Scientist: What surface of the target does this minibinder cover?

Colleague: It lies across a sheet of the YjbR protein from Streptosporangiaceae, reaching the neighboring loops and a helix. Hydrophobic side chains sit there among histidines and charged residues. All structures and outcomes here are computed, and none comes from a binding measurement.

Scientist: The target sequence is: MTDTNHRTAMVKGLHDLAAFLEANPKVPVPRHGVTILYFPKRDTDAEMIIEVDRIATLLGTVTDPDDLVHGHYKACLAFGPVSYEALAILAARRAQHEADVSYSGCVVPDTTNAL

The binder starts as: SDNLTPDEILEELQKIIANEYYLDKREVKRLLRLIFIKVKRGEFEEDDAEIILSYAEYISSLVNRAKDDDEEMLNKIRQVIQLLIQAIKQAMAQ

Backbone model:
């Protein structure tokens, strides 16, 4: 649960930014959109799934089973190119990341020498 | 190199997302490994490390899925890298 002062400041900031961009059309917007990304507090998969399900209900949406195949329990609500995303990264995906970074034996290309 | 400071890692991530034509997936993976090492060494406070790892884990998964011509996925990766950059900046400002 976020601090009431922090929540109020976040909401005000989003409103002020939207008004600023509208009033200043020469200021560019991100070409590819904007995502507000929320992670539940890291915990067991069951606890994180409960939190994401609670948020999905508040958003009026459901999680996408295609995301779950990748170890992502995700609820998303889009407002055109702007979206809110609640995402739990499940334990198997976290373990896979740790394994990937621990067992990487690949030679990393040296981009400073690429010519 | 493998001895980048957090500021140097941020600079490299910013270069990667600034390239709208090409996403260097191998360089992303290298930087994510360096971030993981710093987290395991305790170079970030616990709450900051949790957030940084969550972004890194998400980016790693997306990079492993991404095809070179999947512009939607490549742009999603850039968006999450920008969030990782902000999380590291916040952790460093503490």
């Amino acid at each position: 649960m976020t601090d009431t002062n922090h929540r109020t400041a976040m909401v005000k900031g989003l409103h002020d930014l939207a008004a600023f961009l509208e009033a200043n059309p020469k200021v560019p917007v991100p070409r590819h959109g904007v995502t507000i990304l929320y992670f539940p507090k890291r915990d067991t998969d069951a606890e994180m799934i409960i939190e994401v399900d609670r948020i999905a209900t508040l958003l009026g949406t459901v999680t996408d089973p295609d995301d779950l195949v990748h170890g992502h329990y995700k609820a998303c609500l889009a407002f055109g190119p702007v979206s809110y995303e609640a995402l739990a990264i499940l334990a198997a995906r976290r373990a896979q990341h740790e394994a990937d970074v621990s067992y990487s034996g690949c030679v990393v290309p040296d981009t400073t020498n690429a010519l | 190199s493998d001895n980048l400071t957090p500021d140097e890692i941020l600079e490299e991530l910013q270069k990667i997302i600034a390239n709208e034509y090409y996403l260097d997936k191998r360089e992303v993976k290298r930087l994510l490994r360096l971030i993981f090492i710093k987290v395991k060494r305790g170079e970030f406070e616990e709450d900051d490390a949790e957030i940084i790892l969550s972004y890194a884990e998400y980016i790693s998964s997306l990079v492993n899925r991404a095809k070179d011509d999947d512009e939607e996925m490549l742009n999603k990766i850039r968006q999450v890298i920008q969030l990782l950059i902000q999380a590291i900046k916040q952790a460093m400002a503490q």

Each candidate is compared with the parent sequence, meaning the best binder so far. What happens with Tyr58Phe, in the binder's third helix?

Colleague: It is inferior by the score. Tyr58 rests against the target's Leu37, His72, Glu85 and Leu87 and hydrogen bonds to Lys74 and Glu85. Phenylalanine keeps most of the packing but loses both bonds, so the hydroxyl probably matters where this hydrophobic patch meets charged residues.

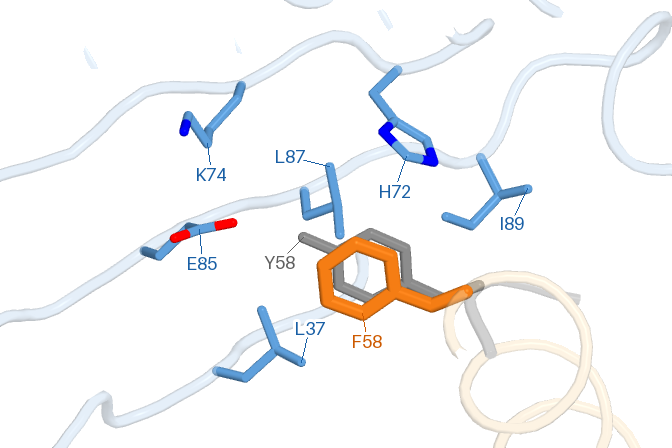
Tyr58Phe beside target Leu37, His72, Lys74, Glu85 and Leu87, with the old side chain gray, the new one orange and target residues blue. Only one of the repeated predictions is pictured each time, with dashes for its possible hydrogen bonds; some don't hold up in repeat predictions, and the text doesn't count them.

Scientist: And Tyr55Met + Ala56His + Tyr58Ile, along that helix?

Colleague: That candidate is far inferior by the score, and no reliable binding pose emerges. It removes Tyr58 along with Tyr55, which covers the target's Leu37 and Phe39, while Ala56 only grazed target His97. Losing both aromatic rings is a plausible cause, though the swaps cannot be separated.

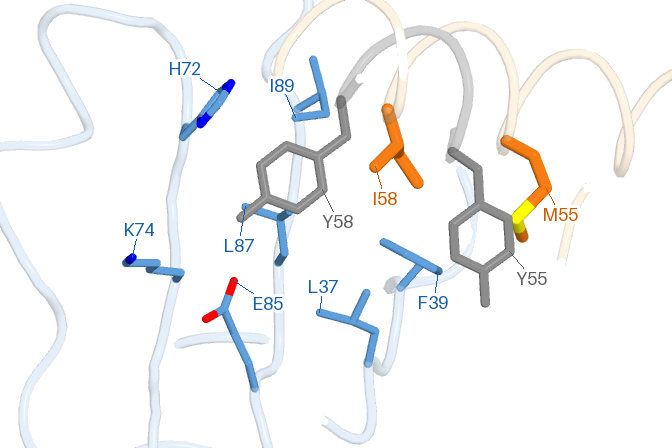
Tyr58Ile and Tyr55Met with target Leu37, Phe39, His72, Glu85 and Leu87.

Scientist: What about Leu53Glu, also in the third helix?

Colleague: By the score, it is about level with the parent. Leucine hardly reaches the target's Arg42, whereas glutamate forms a salt bridge with it but also approaches the negative Glu98. The binder loses a salt bridge to target Lys41 and hydrogen bonds to His72 and His97, so gains and losses may cancel.

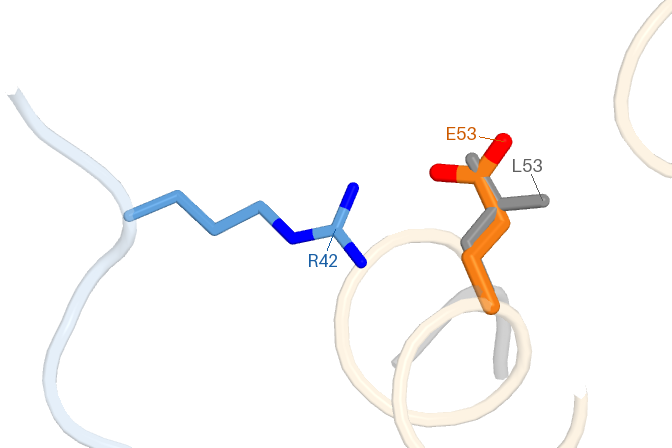
Leu53Glu near target Arg42.

Scientist: How does Arg30Val fare, in the second helix?

Colleague: The score is essentially unchanged. Neither side chain holds a lasting contact with the target. The binder's Asp47 and Glu50 lose their salt bridges to target Lys41, which suggests those links contribute little.

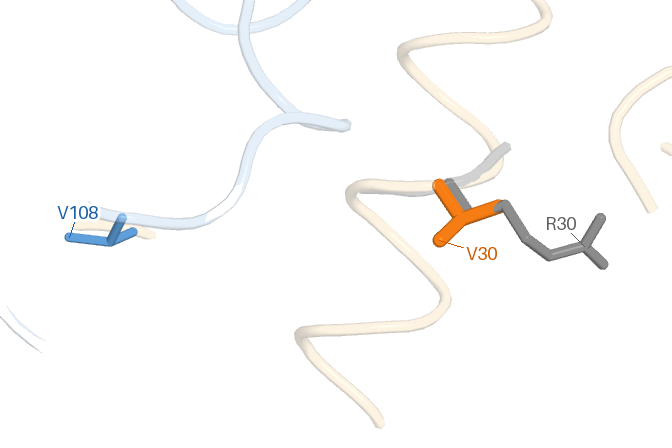
Arg30Val with target Val108.

Scientist: And Arg26Leu, a turn earlier?

Colleague: It is comparable by the score. Neither arginine nor leucine engages the target consistently, and the same bridges to target Lys41 disappear without evident cost.

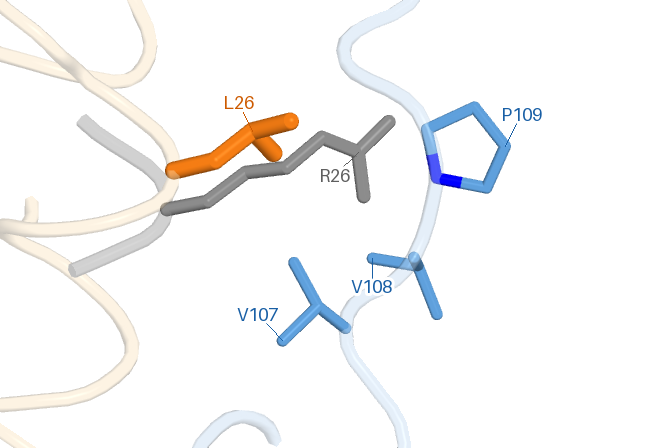
Arg26Leu with target Val107, Val108 and Pro109.

Scientist: What does Glu57Pro do, in the middle of the third helix?

Colleague: The result is far inferior by the score, with no dependable pose. Glu57 pairs with the target's Arg42 and lies against Ile89, Arg94 and His97. Proline removes the charge and lacks the backbone amide hydrogen a helix needs, so it probably distorts the main binding helix too.

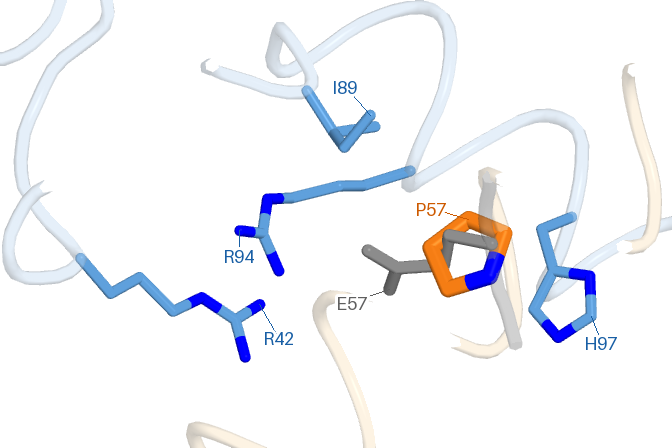
Glu57Pro with target Arg42, Ile89, Arg94 and His97.

Scientist: How about Arg26Asn?

Colleague: It ties with the parent by the score. Asparagine makes no persistent target contact either, so this second-helix position seems indifferent to the charged, hydrophobic and polar options tried.

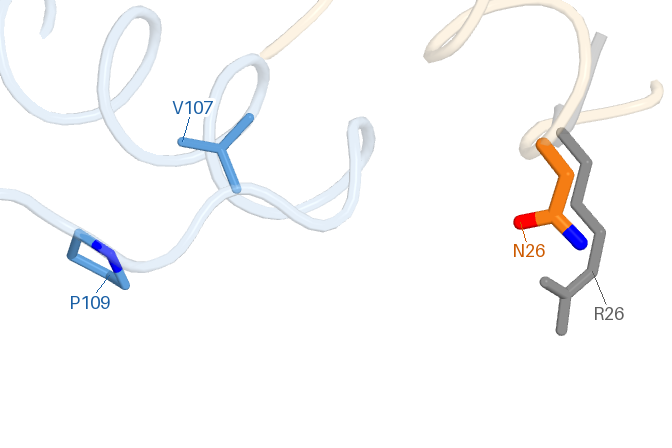
Arg26Asn with target Val107 and Pro109.

Scientist: What comes of Glu20Gln + Ala56Lys + Val80Ala?

Colleague: By the score it is far inferior, and the complex cannot be placed with confidence. The binder's loop residue Glu20 had a salt bridge to target Arg31. Ala56 and the fourth helix's Val80 only brushed target His97 and Leu37, respectively. Lysine might be repelled by nearby target arginines, and alanine might loosen the binder's own packing, but no single cause is established.

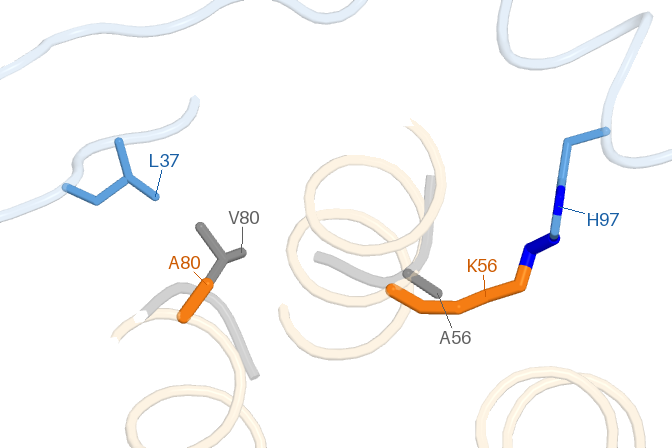
Ala56Lys and Val80Ala with target His97 and Leu37.

Scientist: And Arg65Gln, toward the end of the third helix?

Colleague: There is no real difference by the score. Glutamine leans on the target's His70 as arginine does, so the positive charge appears dispensable.

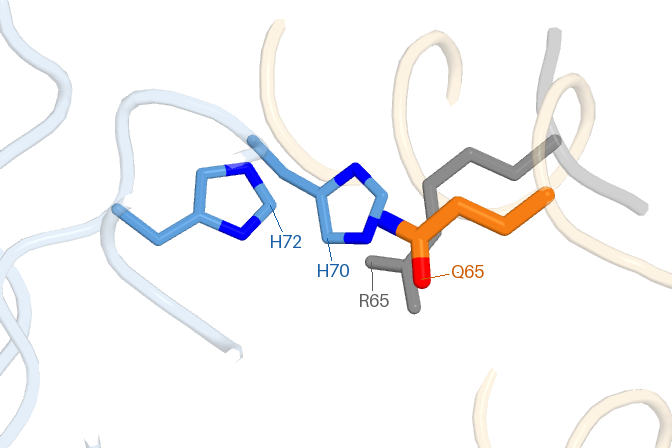
Arg65Gln with target His70 and His72.

Scientist: What about Phe36Tyr, in the second helix?

Colleague: That is also on a par by the score. Phenylalanine contacts His97, Glu98 and Val101 on the target's helix. Tyrosine keeps Val101 and trades the other packing for a hydrogen bond to Glu98, apparently an even exchange.

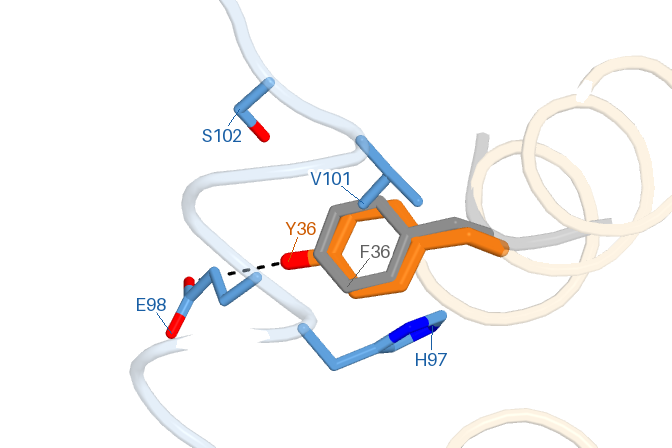
Phe36Tyr with target His97, Glu98 and Val101.

Scientist: How does Ser54Asp turn out, in the third helix?

Colleague: It is superior by the score and becomes the parent sequence. Serine touches the target's Phe39 and hydrogen bonds to Arg42. Aspartate keeps Phe39, adds Ile89 and forms salt bridges with Arg42 and Arg94, so a short acid seems well suited between these arginines. The binder's Glu57 leaves Arg42 and engages target His72 and Arg93, while the bridges to Lys41 lapse.

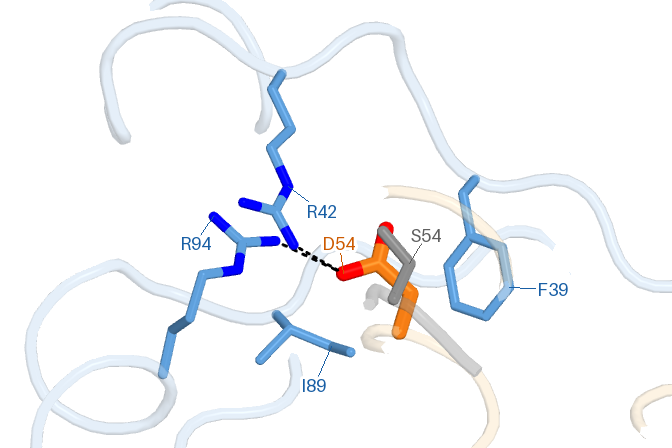
Ser54Asp with target Phe39, Arg42, Ile89 and Arg94.

Scientist: With that parent, what about Glu20Trp + Arg26Glu + Phe36Arg?

Colleague: The combination is far inferior by the score. Trp20 still touches the target's Arg31 but cannot keep the salt bridge, and position 26 stays out of steady contact. Arg36 retains packing on target Glu98 and Val101 and gains a bridge to Glu98. In the fourth helix, contacts with target His32 and Thr35 are lost, and binder Lys76 nears the like-charged target Lys74. These shifts do not clearly explain so large a drop.

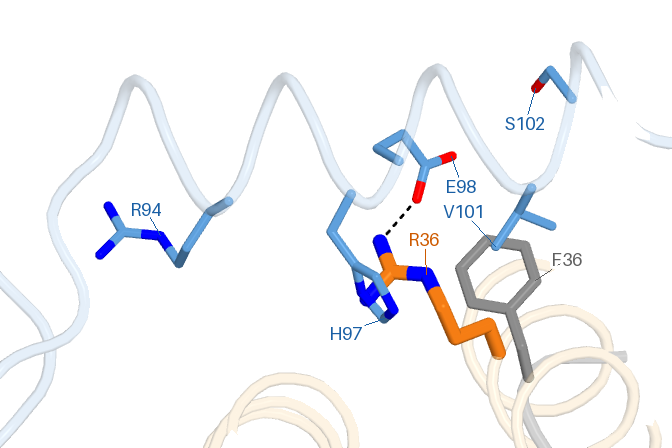
Phe36Arg with target Arg94, His97, Glu98 and Val101.

Scientist: And Glu57Val?

Colleague: Valine is inferior by the score. It still meets the target's Ile89 and His97, but gives up glutamate's hydrogen bond to His72 and salt bridge to Arg93. A short, nonpolar side chain probably cannot serve those polar partners.

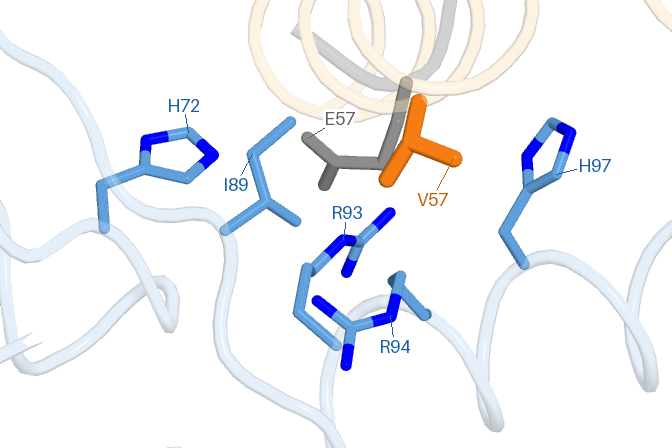
Glu57Val with target His72, Ile89, Arg93 and His97.

Scientist: What happens with Ser61Phe, one turn further along?

Colleague: This candidate is superior by the score, so Phe61 joins Asp54 in the parent. Serine was barely in reach of the target's His70, His72 and Arg93. The new ring settles against both histidines, plausibly filling unused space. Binder Gln79 also gains hydrogen bonds to the target backbone at Gly33 and Thr35, although Glu20 loses its bridge to target Arg31 and Tyr58 its bond to Lys74.

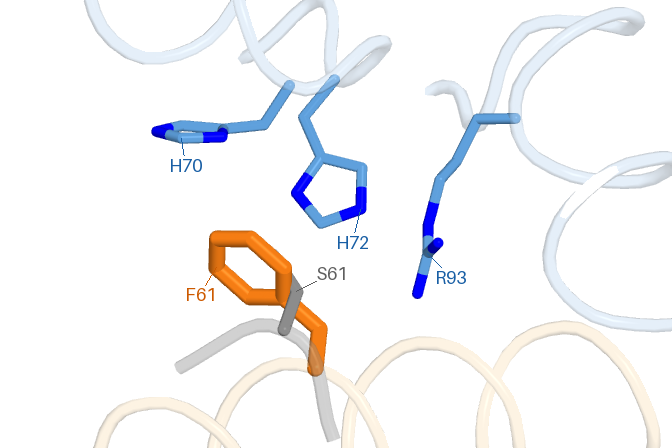
Ser61Phe with target His70, His72 and Arg93.

Scientist: How about Tyr55Trp?

Colleague: By the score, it is inferior. Tryptophan covers the target's Leu37 and Phe39 just as tyrosine does, but binder Val80 and Leu83 lose contact with Leu37, and Tyr58 stops packing against target Glu85. The bigger ring may crowd its neighbors away from the sheet.

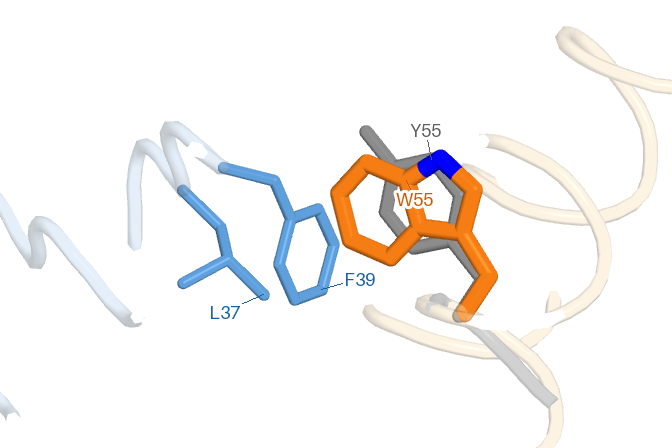
Tyr55Trp with target Leu37 and Phe39.

Scientist: And Glu50Asp + Leu53Glu + Ala56Leu, all in the third helix?

Colleague: Together they are superior by the score, and all three are carried forward. Glu50 simply lay against the target's Arg42, while Asp50 adds a salt bridge and a backbone hydrogen bond. Glu53 replaces a marginal contact with Arg42 but sits near target Glu98, and Leu56, like alanine, scarcely touches target His97. Binder Phe36 and Ser60 regain contact with His97. The fuller engagement of Arg42 may help, but no swap can take the credit alone, and Leu53Glu by itself was neutral in an earlier parent.

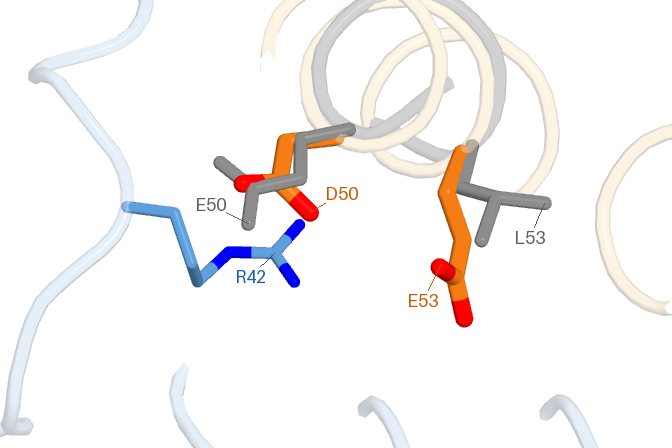
Glu50Asp and Leu53Glu near target Arg42.

Scientist: What does Leu56Phe + Glu57Gln + Glu71Asp give?

Colleague: A candidate that is inferior by the score. Phe56 gains packing on the target's His97 and Val101. Gln57 hydrogen bonds to target His97 and the Arg94 backbone, but abandons His72 and the Arg93 salt bridge. Position 71, in the fourth helix, only skims target His32 either way. Losing the charge at 57 is a likely contributor, though it is not isolated here.

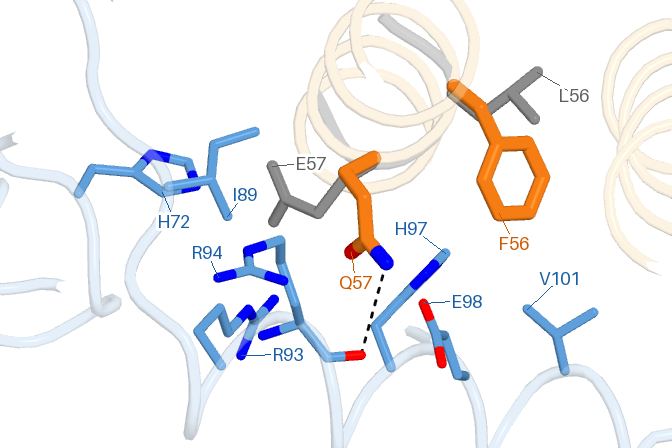
Glu57Gln and Leu56Phe with target His72, Arg93, Arg94, His97 and Val101.

Scientist: And Asp50Glu + Glu57Ile + Arg65Gln?

Colleague: It too proves inferior by the score. Glu50 keeps the packing and backbone bond to the target's Arg42 but loses the salt bridge. Ile57 contacts target Ile89, Arg94 and His97 while dropping the polar links to His72 and Arg93, and Gln65 slips off target His70. The result echoes Glu57Val, although any of these swaps could contribute.

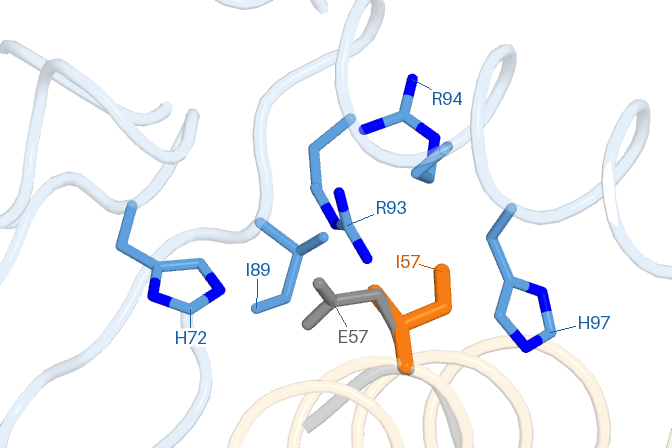
Glu57Ile with target His72, Ile89, Arg93, Arg94 and His97.

Scientist: Which design comes out best overall?

Colleague: The one with Glu50Asp + Leu53Glu + Ser54Asp + Ala56Leu + Ser61Phe. It is far superior to the start by the score, and its interface is predicted with confidence.

Its sequence is: SDNLTPDEILEELQKIIANEYYLDKREVKRLLRLIFIKVKRGEFEEDDADIIEDYLEYISFLVNRAKDDDEEMLNKIRQVIQLLIQAIKQAMAQ

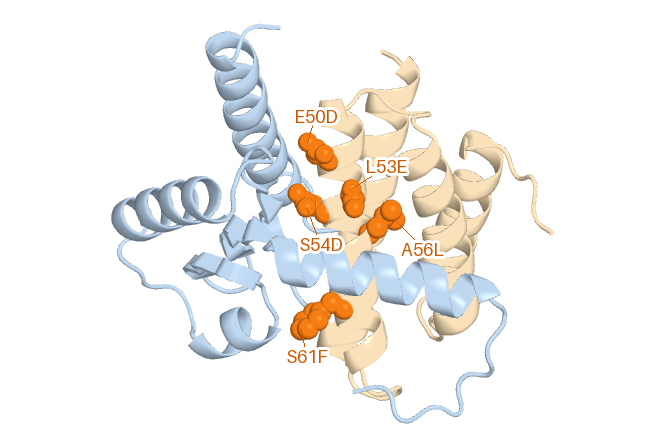
The whole final complex, with the target pale blue, the binder pale orange and side chains that differ from the start as orange spheres.

Scientist: So what does this target want from a binder?

Colleague: The predictions favor a third helix with acids facing the target's basic residues and aromatic rings over its sheet and histidines. The acids are Asp54 at target Arg42, Glu57 at His72 and Arg93, and, less certainly, Asp50 at Arg42. The rings are Tyr55 on target Leu37 and Phe39, Tyr58 with its hydroxyl at Glu85, and Phe61 against His70 and His72.

On the flanks, binder Phe36 covers the target's helix, where tyrosine does about as well. Gln79 bonds to the target backbone, and Val80 and Leu83 rest on target Leu37. Binder positions 26 and 30 look tolerant, as does glutamine alone at 65.

The predictions argue against proline in the binding helix, uncharged replacements for Glu57, removing the Tyr58 hydroxyl and enlarging Tyr55 to tryptophan.